Side-chain preferences of a minibinder against an Actinomycetaceae DUF4298 protein

The surface this binder covers is a long, mostly helical face of a DUF4298 domain-containing protein from Actinomycetaceae. It mixes aromatic and aliphatic side chains with serines and a few acidic groups, and runs out into a loop at the C-terminus. The sequence used may be one domain of the full protein.

Target: MTVTRKSEALERLRQMEERYNEACALMDQAEAALATIEALDQTMIPLMDHYSSSWMNDREVAIEAGEHLVVTGEDEVWNLYSRQCALMAKLLADSSRFFTNDLLGD

The binder has 90 residues and meets this face with three helices.

Starting design: SSPEALQQVDRINRMKAMGIPAQRAFMKSLRADLKTDVKDYKKALKNVQKVLKKAKAKGRPQSLQDLLEDIVEIIEEVIDDLKAIIAAMA

Backbone model:
């Protein structure tokens, strides 16, 4: 093996190591983002349970009493839920595209 | 259907009972998007199943084959759950 072939192989491996290190860092960020999405889901569950059960009646009582909260707004809780649905739909699309691609490079 | 999908079906039914027209229009639009996702996941399922067949034929490591089998099961569950959610949005 010549010195030039050895040097070129090492340069390619160093480039590969840089890409590997970058991918590891992005993997950590992706896992943290998934944890945040899970926490969002856990927060939204009781919010939407209230919204779909007693919220209309509670809102009427609060407005009659002169109380003004963000959640007494006609659309605010529904708009937040719509944002969550749009986010989750995008995750579905991105995930399906990943598994539709050639997974093993074969 | 998963317990999580059954919770979503229940929530959808309660929101439909509220009778708010803007929610119905949103649910109709979302339902159409989810139907497209089901088609895309069926394609993904076929692709992963083909990759698994090749992995077995090439004698790829068992841990990789087990992972691919797990992914097939996950995709099958996602499709089933989406179908239940789509049906609830009708």
């Amino acid at each position: 093996m010549t010195v030039t072939r050895k040097s070129e192989a090492l340069e390619r491996l160093r480039q590969m190591e840089e890409r590997y290190n970058e991918a590891c860092a992005l993997m950590d960020q992706a896992e943290a983002a998934l944890a945040t999405i899970e926490a969002l889901d856990q927060t939204m569950i009781p919010l939407m349970d209230h919204y779909s059960s007693s919220w209309m009646n509670d809102r009427e009582v609060a407005i009659e009493a002169g109380e003004h909260l963000v959640v007494t707004g006609e659309d605010e809780v529904w708009n937040l839920y719509s944002r969550q649905c749009a986010l989750m739909a995008k995750l579905l699309a991105d995930s399906s595209r990943f598994f539709t691609n050639d997974l093993l490079g074969d | 259907s998963s317990p999580e999908a059954l919770q979503q079906v229940d929530r959808i039914n309660r929101m439909k009972a509220m009778g708010i027209p803007a929610q119905r229009a949103f649910m109709k639009s979302l339902r159409a998007d989810l139907k497209t996702d089901v088609k895309d996941y069926k394609k993904a399922l076929k692709n992963v199943q083909k990759v698994l067949k090749k992995a077995k034929a090439k004698g790829r490591p068992q841990s990789l084959q087990d992972l691919l089998e797990d992914i097939v099961e996950i995709i099958e569950e996602v499709i089933d759950d989406l179908k239940a959610i789509i049906a609830a949005m009708a």

All structures and effects on binding here come from a model's assessment of the interface, and none is measured. Each variant is built on, and compared with, the best design so far, which I call the baseline. Substitutions are always in the binder, and target residues are marked as such.

1. R14T. R14, on helix 1, forms a salt bridge with target D49, hydrogen bonds to that residue's backbone, and both hydrogen bonds to and rests against target S52. Predicted binding is weaker with threonine. The model cannot place this variant reliably, but a short, neutral side chain presumably cannot reproduce arginine's reach or charge.

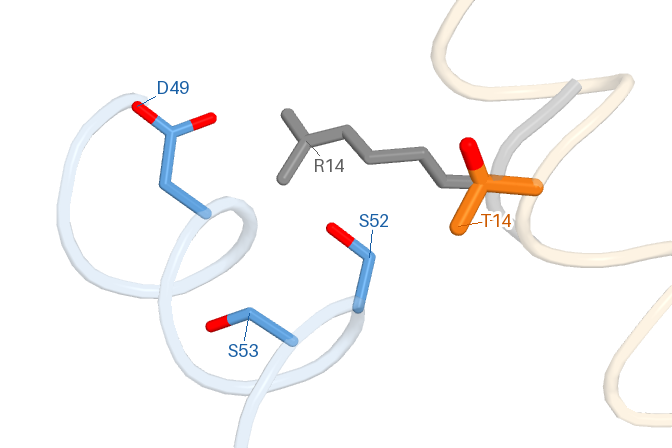
R14T near target D49, S52 and S53, with the old side chain in gray, the new one in orange and target residues in blue. Here and below, any dashes link polar atoms that lie close in one sampled model; some don't hold up in repeat predictions, and the text doesn't count them.

2. A22V. A22, on helix 2, only grazes target W78. The substitution is predicted to be tolerated, with no real gain, so alanine stays. Valine also just brushes W78, while binder M18 picks up contact with target S52. The position seems too peripheral for a little extra bulk to matter.

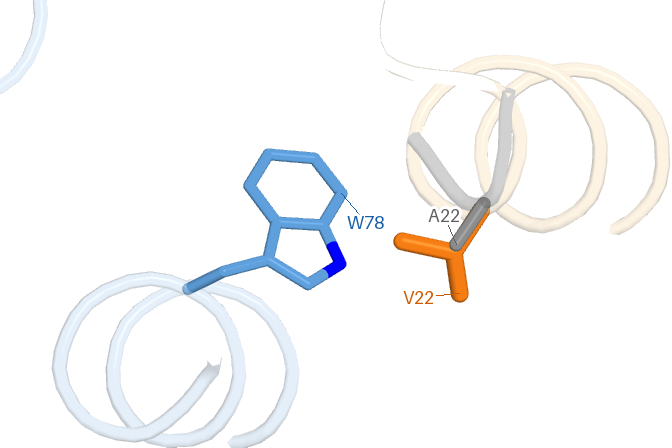
A22V beside target W78.

3. R14H. Histidine replaces the arginine that bonds with target D49 and S52. This is expected to reduce affinity, and no dependable bound arrangement emerges. Histidine can donate a hydrogen bond, but it is shorter and mostly uncharged at neutral pH, which likely makes it a poorer partner for aspartate.

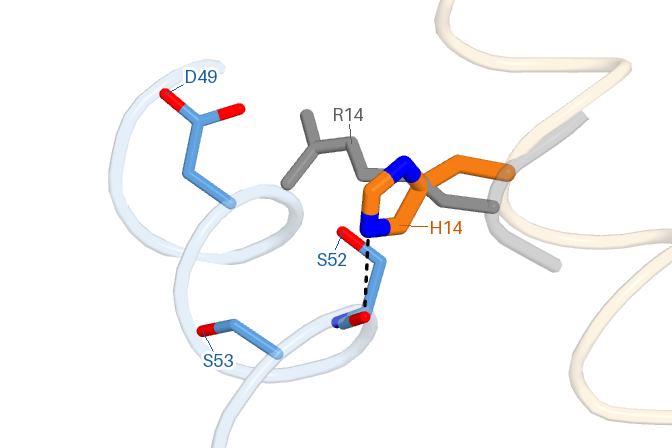
R14H with target D49, S52 and S53.

4. A44R. The methyl group of A44, on helix 2, sits against target F99. The modelled interaction gets weaker. The variant's placement is uncertain, though a long, charged side chain plausibly fits badly where the helix comes this close to an aromatic ring.

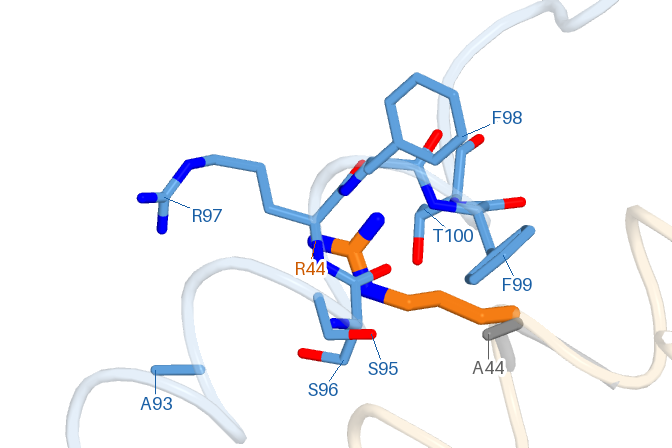
A44R laid onto the baseline's pose, near target S95, S96, F99 and T100.

5. R14K/M18L. R14 engages target D49 and S52, while M18, a turn further along, lies against target Y51 and W55. The pair is predicted to be damaging and yields no trustworthy pose. Lysine keeps the charge but lacks arginine's flat array of hydrogen bond donors, and leucine is shorter than methionine. Either could be responsible.

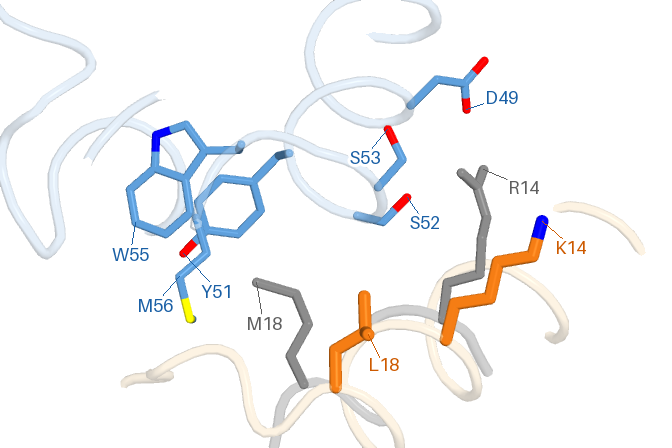
R14K/M18L with target D49, Y51, S52, W55 and M56.

6. R11I/R14L. R11 leans on target M48, and R14 pairs with target D49 and S52. This variant is inferior by the score. Its binding geometry is unresolved, and with both arginines turned hydrophobic at once, this comparison cannot divide the cost between them.

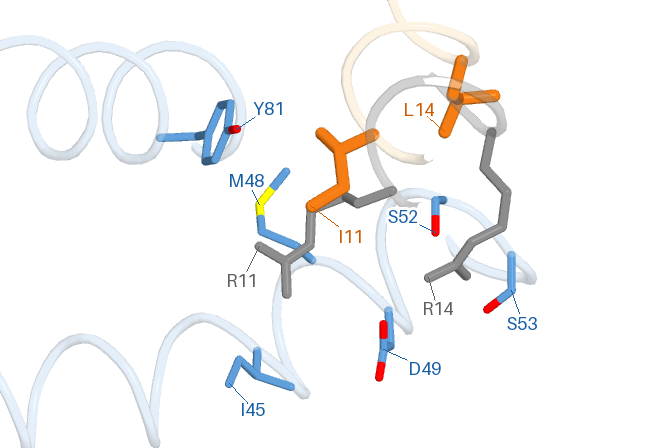
R11I/R14L facing target M48, D49, S52 and Y81.

7. R14L. Now only the arginine facing target D49 and S52 changes. Predicted binding is again weaker, without a settled pose. R14L is therefore enough to cause a loss, probably because leucine offers nothing to those polar groups, and the previous result need not count against a hydrophobic residue at position 11.

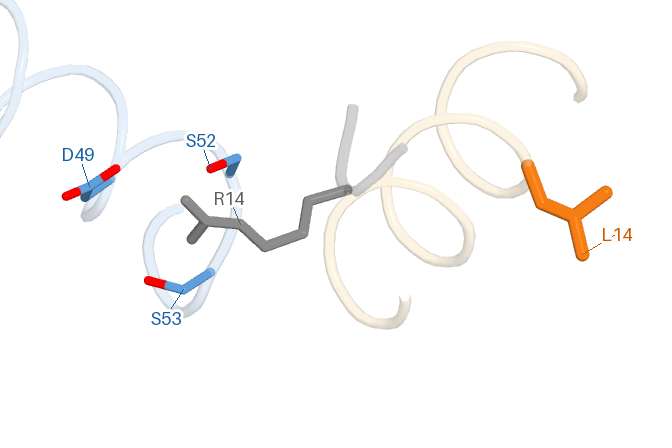
R14L laid onto the baseline's pose, with target D49, S52 and S53.

8. R11G/F26Y. R11 contacts target M48, and F26, on helix 2, nestles among target W78, S82 and C85. Together the substitutions are expected to reduce affinity. The complex is too uncertain to read contacts from. Glycine may loosen helix 1, or tyrosine's hydroxyl may be awkward to bury, but neither is tested alone.

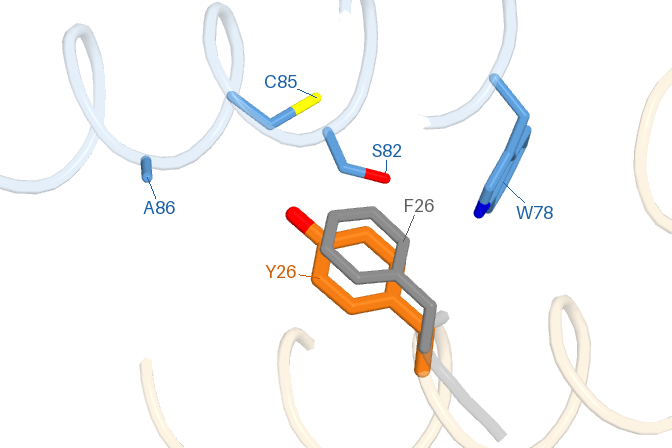
F26Y among target W78, S82, C85 and A86.

9. R11L. The arginine being replaced touches target M48 and makes no salt bridge across the interface. Leucine is predicted to be advantageous, and this variant becomes the baseline. L11 keeps M48 and adds target Y81, suggesting that this patch prefers a nonpolar partner. The gain comes even though binder R60, far away, loses its salt bridge to target D106.

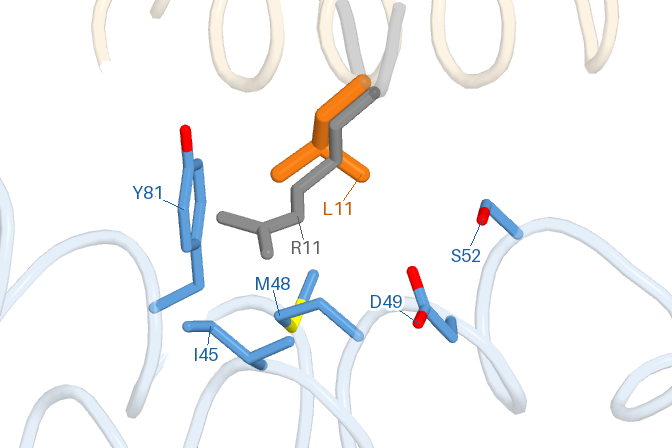
R11L with target I45, M48, D49, S52 and Y81.

10. F26P/L82F. F26 lies against target W78, S82 and C85, whereas L82, on helix 3, hardly reaches target L92. The modelled interaction gets much weaker, and no reliable pose is found. Proline is the likelier culprit, since it removes the aromatic ring and disrupts helical hydrogen bonding, but L82F may contribute.

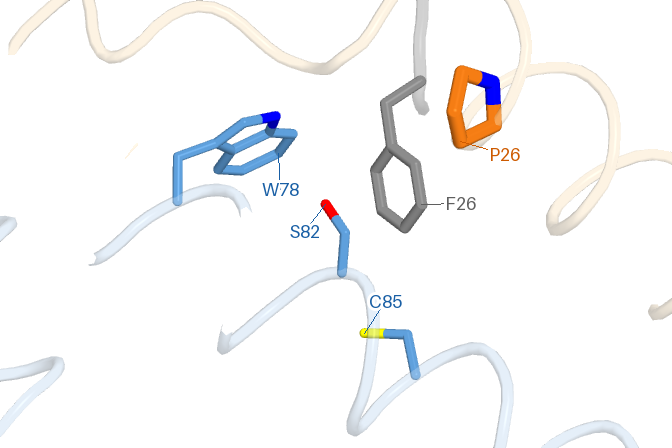
F26P laid onto the baseline's pose, with target W78, S82 and C85.

11. M15L/Q23M. M15 contacts target M48, W78 and Y81, and Q23 hydrogen bonds to target Y51 while resting on W78. Predicted binding is about the same, so the pair is not carried forward. L15 trades W78 for Y51, and M23 keeps W78 but loses the hydrogen bond. Both changes may be neutral, or their effects may cancel.

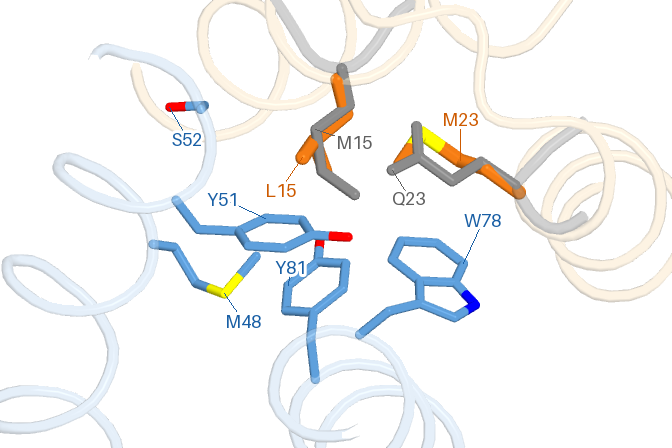
M15L/Q23M with target M48, Y51, W78 and Y81.

12. M18L. In the current baseline, M18 spans target Y51, S52 and M56. The substitution is predicted to be damaging. L18 retains only Y51, and a new contact between binder M27 and target W78 does not make up the difference. Methionine's longer, flexible chain apparently covers this patch better than branched leucine.

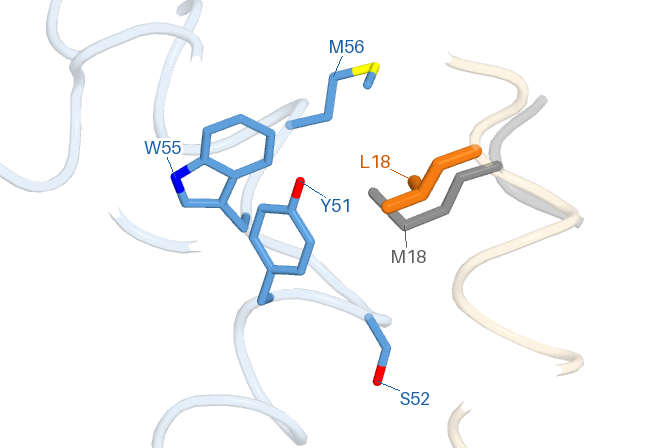
M18L beside target Y51, S52, W55 and M56.

13. Q23H/M27F. Q23 hydrogen bonds to target Y51 and touches target W78, while M27 has no consistent partner on the target. This variant is superior by the score, and both substitutions join R11L in the baseline. H23 preserves the hydrogen bond and the W78 contact and also lays its ring against Y51, while F27 just skims target Y81. A polar ring looks well suited to these aromatics, although the credit belongs to the pair.

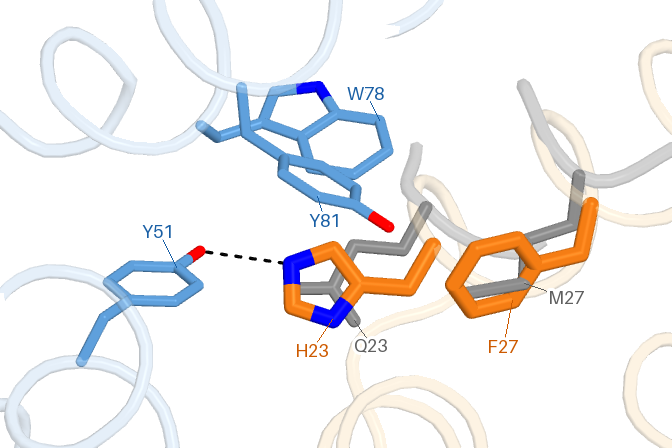
Q23H/M27F with target Y51, W78 and Y81.

14. M15Y/Y41Q. M15 sits among target M48, W78 and Y81. Y41, on helix 2, lies against target L92 and S96 and hydrogen bonds to target S95 and the L92 backbone. The combination is expected to reduce affinity. Y15 keeps methionine's partners and adds target S52, and Q41 touches L92 and hydrogen bonds to S96. Binder F27 gains target W78, but L11 loses target M48 and Y81, and binder I75 loses target F99. The bulky Y15 may crowd L11 aside, though its effect is not isolated.

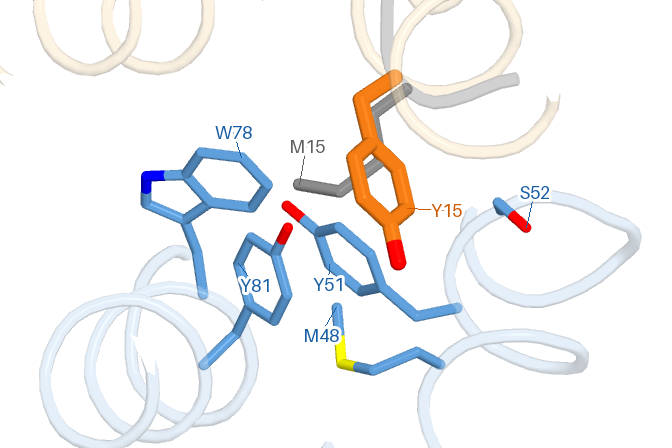
M15Y among target M48, Y51, S52, W78 and Y81.

15. Q7R/M15L. Q7 makes only glancing contact with target I45, and M15 meets target M48, W78 and Y81. The modelled interaction gets stronger, and both substitutions enter the baseline. R7 remains marginal, while L15 holds methionine's partners and adds target Y51. That points toward leucine, but M15L brings no net gain alongside Q23M in variant 11. Its neighbors may matter, or R7 may help through longer-range attraction to this acidic target.

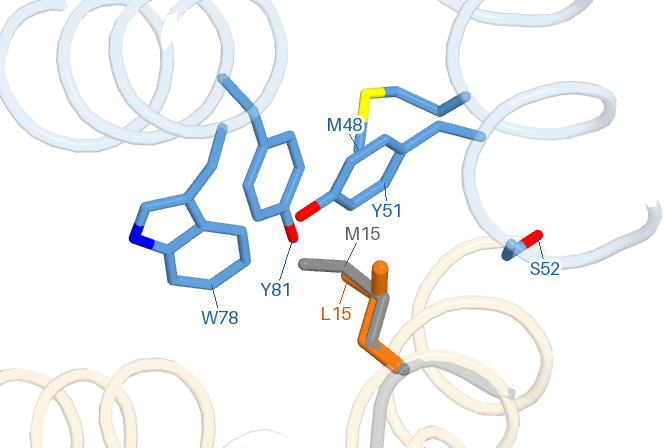
M15L among target M48, Y51, S52, W78 and Y81.

16. L30K/Y41N. L30 rests on target C85, and Y41 engages target L92, S95 and S96. The pair is predicted to be tolerated, leaving the baseline unchanged. K30 has no persistent contact and N41 only brushes L92 and S96, while binder D37 and V51 gain target L92 and L103, respectively. Those gains may compensate, or the original contacts may contribute less than their appearance suggests.

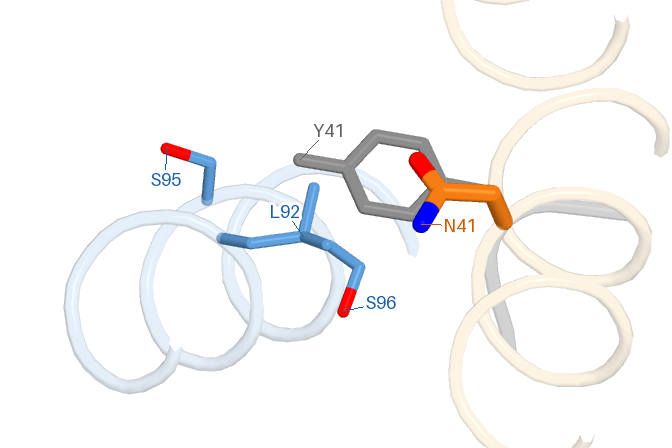
Y41N near target L92, S95 and S96.

17. R14P. In this baseline, R14 retains its salt bridge to target D49 and its hydrogen bond to target S52. Predicted binding is far weaker. P14 scarcely reaches S52, and binder F27 and L30 lose target Y81 and C85. New contacts do not rescue it: R7 forms a salt bridge with target D41, and L15 and M18 meet target S52 and W55. Proline probably distorts helix 1 as well as removing the polar anchor.

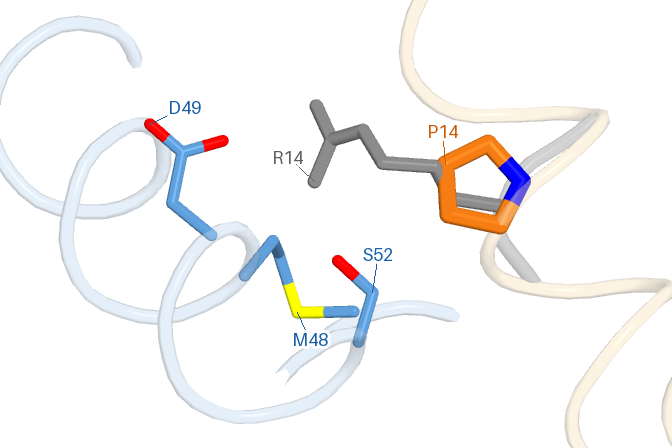
R14P with target M48, D49 and S52.

18. V48L. Binder V48, on helix 2, presses against target F99. The modelled interaction is essentially unchanged, and valine stays. L48 contacts the same ring, so there seems to be room for an extra carbon but little to gain from it.

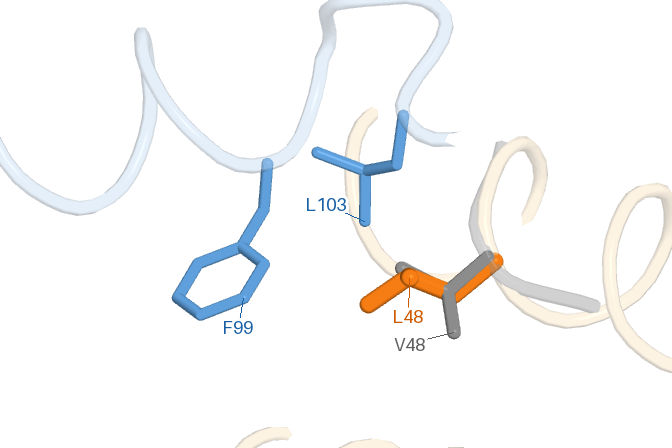
V48L beside target F99 and L103.

The best design overall is variant 15, which carries Q7R/R11L/M15L/Q23H/M27F. Its predicted binding is far stronger than that of the starting design, and its interface is modelled with confidence.

Final design: SSPEALRQVDLINRLKAMGIPAHRAFFKSLRADLKTDVKDYKKALKNVQKVLKKAKAKGRPQSLQDLLEDIVEIIEEVIDDLKAIIAAMA

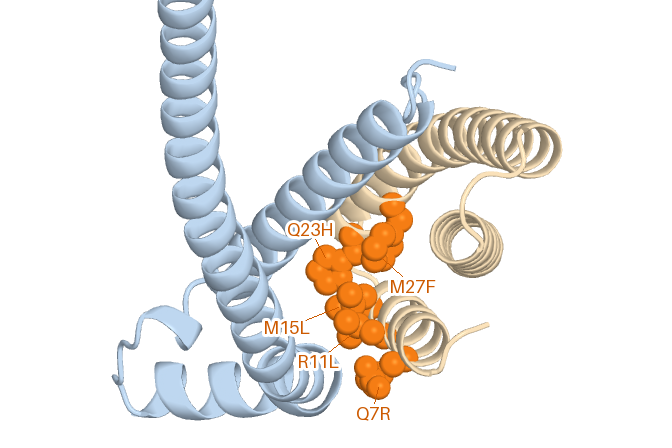
The whole final complex, with the target in pale blue, the binder in pale orange and side chains that differ from the start as orange spheres.

For this target, the predictions favor a polar anchor beside a well-fitted hydrophobic patch. The anchor is arginine at binder position 14, facing target D49 and S52. Threonine, histidine, leucine and proline each weaken predicted binding, as does lysine when paired with M18L.

Against target M48, Y51, W78 and Y81, the favored binder residues are leucine at 11 and flexible methionine at 18, both supported by single substitutions, along with leucine at 15, histidine at 23 and phenylalanine at 27. These last three, like the peripheral arginine at 7, are supported only as members of pairs. Phenylalanine at 26, against target W78, S82 and C85, also looks worth keeping, with the same caveat.

Toward the target's C-terminus, binder A44, V48, I71 and I75 surround target F99, binder V51 and L64 cover target L104, and binder K58 and R60 pair with target D106. Binder N47 hydrogen bonds to the target backbone nearby. Most of these are untested, but alanine is preferred to arginine at 44, and either valine or leucine serves at 48. Positions 30 and 41 appear more forgiving, at least when changed together.

The predictions argue against giving up R14, shortening M18 to leucine or putting a large charged residue at 44. They also suggest caution with a bulky aromatic at 15 and especially with proline in the contact helices, which is present in both variants with the largest predicted losses.